# Designing a minibinder against a Herbaspirillum helix-turn-helix protein

The target is a helix-turn-helix domain-containing protein from Herbaspirillum.

Target sequence: MKVFAMIRLPEIGSAVRARRQEVGLSPQQLAAFSGMDARALVALENGTLADIGYNQLAVLLQLLSLSFGELNTSARLSKRALWMAAKNISVSYRTEISPDMLRTVLLTGACPTEYISNIGTFLDETPLELAIMAVEEATDDPQTRAHIWRQIATLASQHASVRNVLWQPRDGFDE

Starting minibinder: LVVLRYYKTLNFIIDELEKNLGDPPQRDFLLEMLGIHYRAAKEALEEERARGLTEEQAEEVRRQGEEVDRRIADVLKKANQ

All structures and changes in binding described here are computed predictions, not measurements.

## Trial 1: E16P/F29W/A79K

E16P/F29W/A79K is predicted to leave binding about the same. Phe29, in the binder's second helix, lies against the target's Ala75, Ser78, Arg80 and Trp83. The larger tryptophan keeps Arg80 but trades the others for Ala81 and Met133, and the binder shifts on the target.

In the first helix, proline gives up Glu16's contact with target Trp83, while position 79, in the third helix, makes no lasting contact as either alanine or lysine. Gains and losses may simply cancel. The starting design remains the current lead.

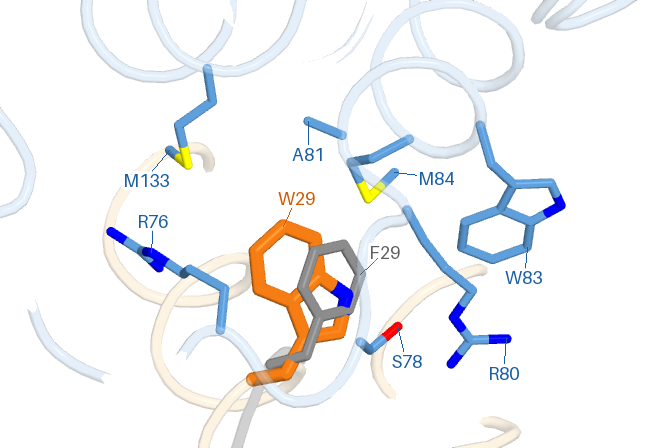
F29W near target Arg80, Ala81, Trp83 and Met133, with the old side chain in gray, the new one in orange and target residues in blue. Each close-up shows one of several predicted models, with close polar atoms joined by dashes; the text follows the consensus of the predictions, so the two can differ.

## Trial 2: P25S/I36N/A79W

P25S/I36N/A79W is expected to hurt binding. Ile36, in the binder's second helix, rests on target Pro127. Asparagine keeps that contact, reaches target Glu129 and forms a hydrogen bond with target Gln62. Ser25 loses the proline's faint contact with target Ser78, and Trp79 stays clear of the interface.

The new hydrogen bond may not repay the loss of a hydrophobic side chain, and asparagine also suits helices poorly. The other mutations could share the blame, and none is kept.

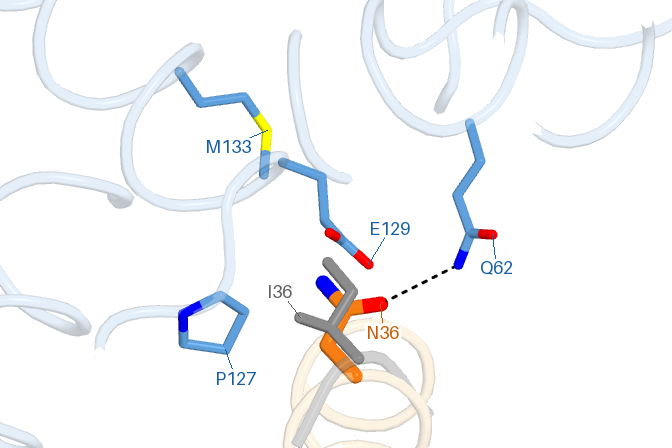
I36N with target Gln62, Pro127, Glu129 and Met133.

## Trial 3: T9M/H37V

With T9M/H37V, predicted binding hardly changes. Thr9, in the binder's first helix, hydrogen-bonds to target Asn88. Methionine cannot keep that bond, but it stretches across the target's Met84, Lys87, Asn88 and Val91. On the second helix, the short Val37 loses the histidine's contacts with target Met84 and Pro127. A gain at one site could be masking a loss at the other, and the current lead stays.

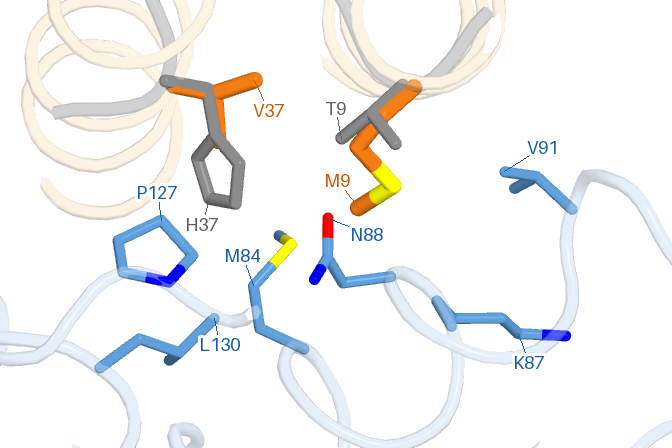
T9M and H37V with target Met84, Lys87, Asn88, Val91 and Pro127.

## Trial 4: R27N

R27N is expected to neither help nor hurt. Position 27 is in the binder's second helix, but neither arginine nor asparagine engages the target from there. Nearby, binder Phe29 picks up target Met84 and binder Glu32 loses a hydrogen bond to the backbone of target Ala75, with no clear net effect. The mutation is dropped.

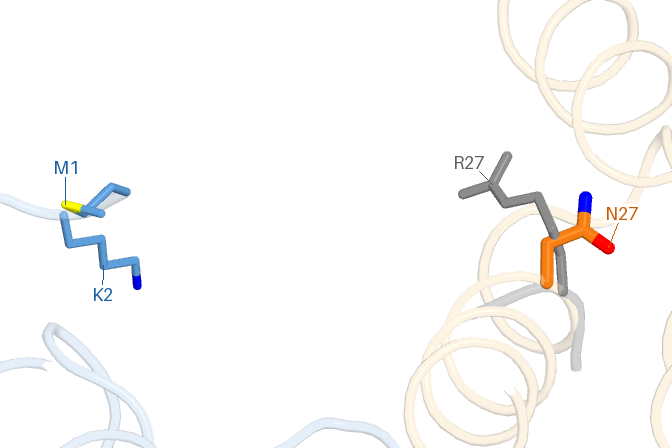
R27N, shown with target Met1 and Lys2.

## Trial 5: R27M

R27M also leaves predicted binding where it was. Methionine finds no lasting partner on the target either. Charged, polar and hydrophobic side chains have now performed alike here, which suggests that position 27 contributes little to the interface. Arg27 stays.

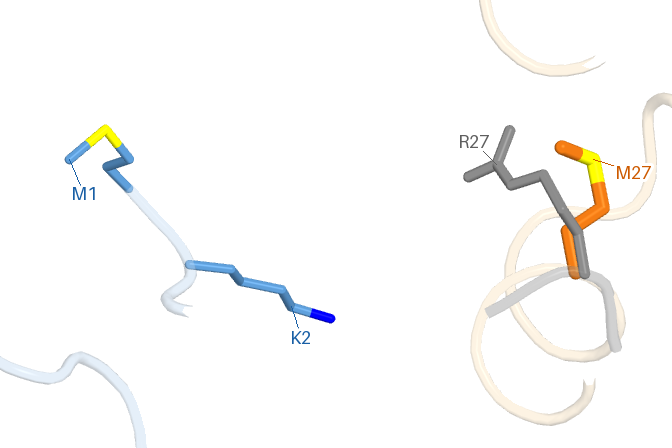
R27M, shown with target Met1 and Lys2.

## Trial 6: E32F

E32F is predicted to strengthen binding. The binder's Glu32, in the second helix, hydrogen-bonds to target Thr73 and the backbone of target Ala75. Phenylalanine gives up those bonds and lays its ring against the target's Asn72, Ala75 and Met133. Its neighbors gain contacts too: binder Asp28 with target Leu71, binder Phe29 with target Met84, and binder Met33 with target Leu130.

This part of the target probably rewards burying nonpolar surface more than it rewards a carboxylate, which must shed water to make its hydrogen bonds. Because the mutation comes alone, the gain belongs to it. The E32F design becomes the current lead.

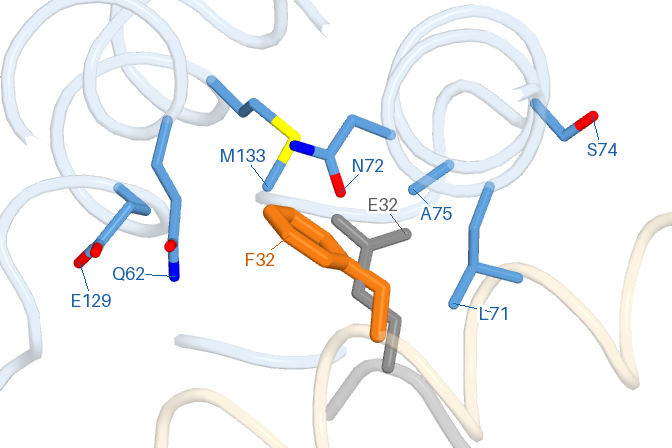
E32F with target Leu71, Asn72, Ala75 and Met133.

## Trial 7: V2R/T9V/Q26E

Adding V2R/T9V/Q26E is expected to help. Gln26, in the binder's second helix, already touches target Arg80, and glutamate turns that contact into a salt bridge. In the first helix, Val9 stays against target Asn88 and adds target Val91, a natural partner for a small hydrophobic side chain. Arg2 sits against target Glu125 as the valine did, bringing an opposite charge but no salt bridge.

The binder's unchanged Arg5 also gains hydrogen bonds to the side chain and backbone of target Asn88, and touches target Val91. Any of these changes could contribute, so no single mutation gets the credit. All three join the current lead.

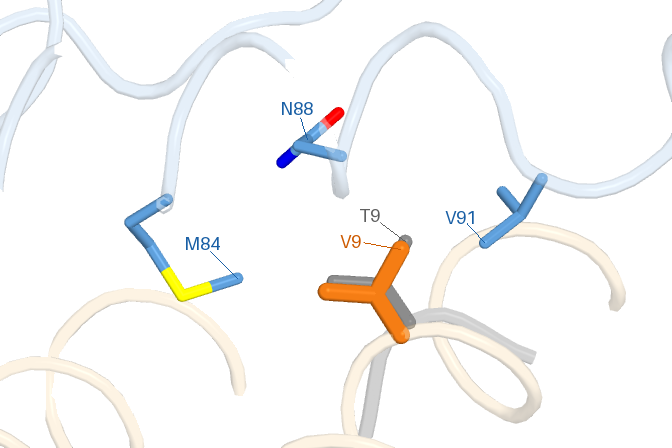
T9V with target Met84, Asn88 and Val91.

## Trial 8: R5F/D28E/F29Y

R5F/D28E/F29Y is predicted to weaken binding sharply. Phe5 covers much the same target surface as the binder's Arg5, but cannot reproduce its hydrogen bonds to target Asn88 or its salt bridge with target Glu125. Binder Arg2 now pairs with Glu125, without rescuing the design. Glu28 loses the aspartate's contacts with target Leu71 and Ser74.

Tyr29 gains a hydrogen bond to the backbone of target Arg80 but loses Phe29's contacts with the target's Ala75, Ala81, Trp83, Met84 and Met133. Its hydroxyl may fit poorly in this largely nonpolar site, though each mutation gives something up. The current lead is unchanged.

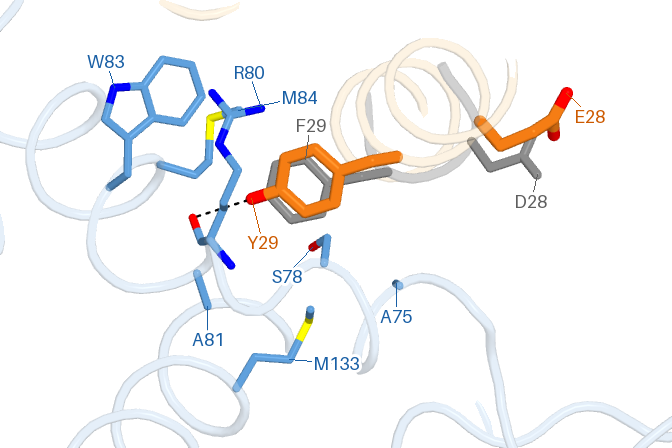
F29Y and D28E with target Ala75, Ser78, Arg80, Trp83 and Met84.

## Trial 9: F12W/E16G/M33E

F12W/E16G/M33E is expected to hurt badly. In the binder's first helix, Trp12 touches the same target residues as Phe12: Trp83, Met84 and Lys87. Gly16 loses the contact with target Trp83 and may loosen the helix, although that contact also disappeared in trial 1 without a net penalty.

The likelier problem is position 33. There the binder's methionine nestles among target Met84, Leu130 and Met133, whereas glutamate keeps only Met84 and brings a charge into hydrophobic surroundings. None of the three is carried forward.

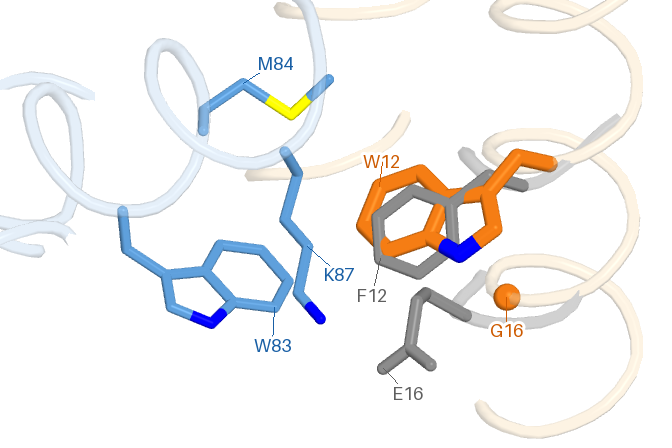
F12W and E16G with target Trp83, Met84 and Lys87.

## Trial 10: F12Y/I36Y

Predicted binding weakens greatly with F12Y/I36Y. The binder's Tyr12 keeps target Trp83 and Lys87 but loses Met84. Its Tyr36 keeps target Pro127 and Glu129 but loses Leu130, which isoleucine reaches in the current lead.

Each tyrosine thus gives up a hydrophobic partner without gaining a hydrogen bond. Extra bulk and polarity may prevent a close fit, though the two effects cannot be separated. Phe12 and Ile36 stay.

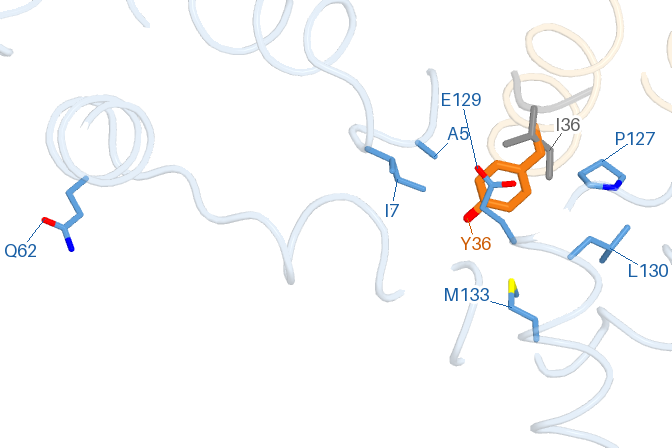
I36Y with target Gln62, Pro127, Glu129 and Leu130.

## Trial 11: E16K/F32Y/M33R

E16K/F32Y/M33R is predicted to weaken binding severely. The model cannot place this binder reliably, so the new contacts are unknown. In the current lead, Glu16 touches target Trp83, Phe32 meets target Gln62, Asn72, Ala75 and Met133, and Met33 lies among target Met84, Leu130 and Met133.

A charge at position 33 is again a plausible culprit, this time a positive one. The added hydroxyl at 32 and the charge reversal at 16 could also matter. All three are discarded.

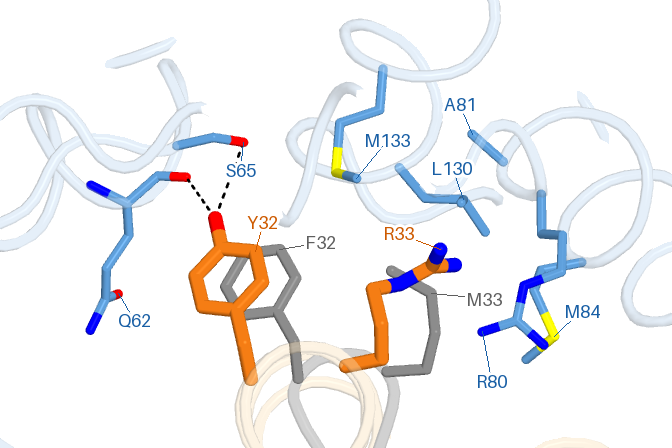
F32Y and M33R with target Gln62, Met84, Leu130 and Met133.

## Trial 12: L30V/H37R

L30V/H37R is expected to hurt a great deal. The binder's Leu30 only grazes target Trp83, and valine loses that touch. In the current lead, His37 contacts target Met84 and Pro127 and hydrogen-bonds to target Asn88. Arginine keeps only Pro127.

The binder's Arg5 also loses its hydrogen bonds to Asn88, and a new salt bridge between binder Glu16 and target Arg80 fails to compensate. A long, charged side chain at 37 may disturb this region, although Val30 could also unsettle the binder's own fold. The current lead holds.

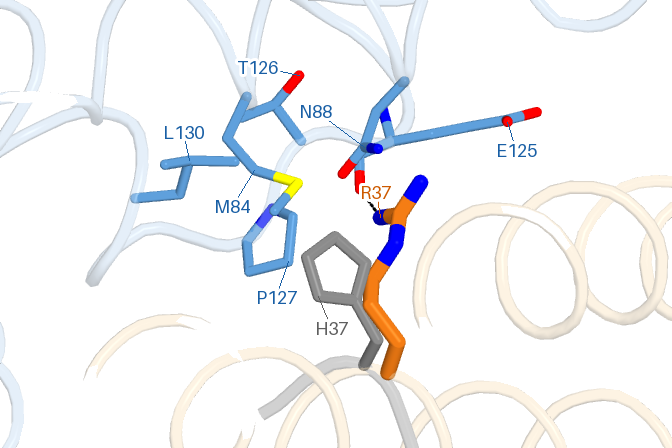
H37R with target Met84, Asn88, Pro127 and Leu130.

## Trial 13: M33F/H37F

The pair M33F/H37F is predicted to strengthen binding. The binder's Phe33 keeps methionine's target partners, Met84, Leu130 and Met133. One helical turn along, Phe37 gives up histidine's hydrogen bond to target Asn88 but still touches that residue, keeps Met84 and Pro127, and adds Leu130.

The first helix loses a little contact, including that of binder Phe12 with target Met84. Even so, the neighboring rings seem to fill this hydrophobic patch better, which fits the poor showing of designs with a charge at either position. Their separate contributions are unknown, and both enter the current lead.

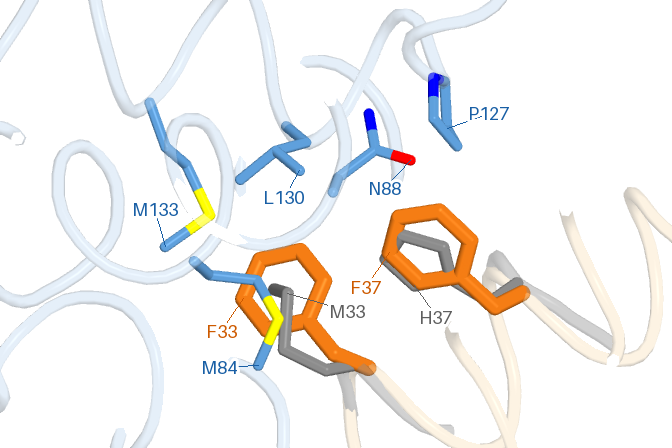
H37F and M33F with target Met84, Asn88, Pro127, Leu130 and Met133.

## Trial 14: Y6R

On its own, Y6R is expected to hurt binding substantially. Tyr6, in the binder's first helix, leans against target Glu125 and hydrogen-bonds to its backbone. Arginine keeps a backbone hydrogen bond but loses the close fit and, despite its charge, forms no salt bridge.

Next door, binder Arg5 loses its hydrogen bonds to target Asn88 and its contact with target Thr121. The tyrosine ring may brace this end of the interface, and another positive charge beside binder Arg2 and Arg5 may be unfavorable. Tyr6 is retained.

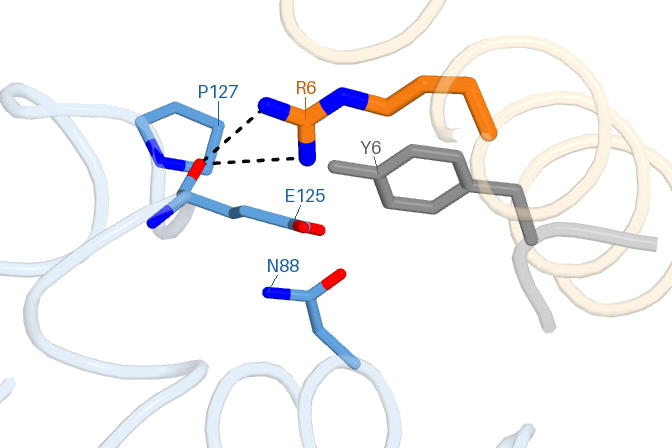
Y6R with target Asn88, Glu125 and Pro127.

## Trial 15: E16R/L31K

E16R/L31K is predicted to weaken binding. The binder's Arg16 lies against target Trp83 just as glutamate does, and Lys31 loses only a marginal contact with target Leu71. Binder Phe29 slips off target Met84, while a few contacts appear elsewhere.

These small changes do not clearly explain the result. Repulsion from target Arg80 and Lys87 is possible, but neither mutation is tested alone, and neither is kept.

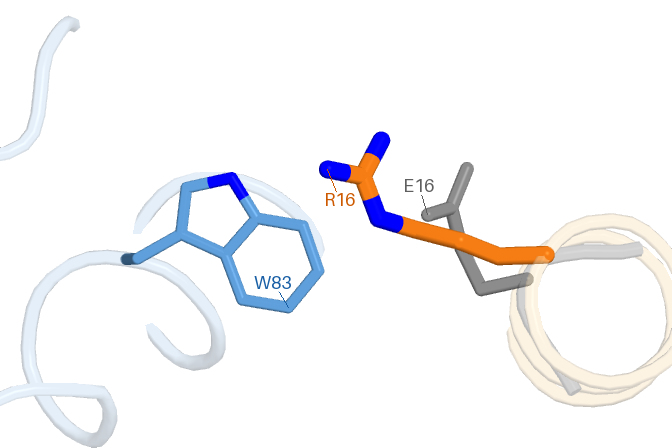
E16R with target Trp83.

## The final design

The best design overall comes from trial 13 and carries V2R/T9V/Q26E/E32F/M33F/H37F. It is predicted to bind far more strongly than the starting design, with a confidently modelled interface.

Final sequence: LRVLRYYKVLNFIIDELEKNLGDPPERDFLLFFLGIFYRAAKEALEEERARGLTEEQAEEVRRQGEEVDRRIADVLKKANQ

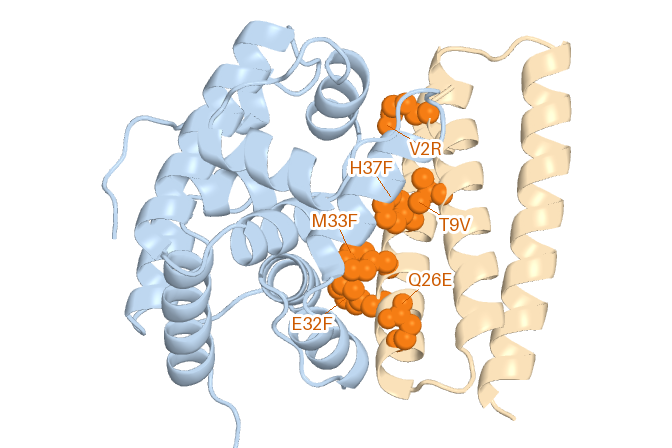
The final complex, with the target in pale blue, the binder in pale orange and side chains that differ from the start as orange spheres.

## What this target wants from a binder

The predictions favor a hydrophobic face on the binder's second helix, with phenylalanine at 29, 32, 33 and 37 and isoleucine at 36. Together these cover the target's Leu71, Ala75, Trp83, Met84, Pro127, Leu130 and Met133. Phe32 has the most direct support, since it helps on its own. At the edges of this face, binder Glu26 pairs with target Arg80, and binder Arg39 with target Glu129.

On the first helix, the predictions favor Arg5, which links target Asn88 and Glu125, with the ring of Tyr6 beside it. Binder Val9 meets target Val91, while binder Phe12 and Ile13 cover target Trp83, Lys87 and Met84. Positions 27 and 79 show no sign of offering useful contacts.

The clearest thing to avoid is arginine in place of Tyr6. Designs also fare worse with a charge at 33 or 37, a positive residue at 16, asparagine at 36, or tyrosine at 12, 29, 32 or 36, though each of those comes with other mutations. Across the central patch, the predictions favor close nonpolar contact, even at the cost of a hydrogen bond.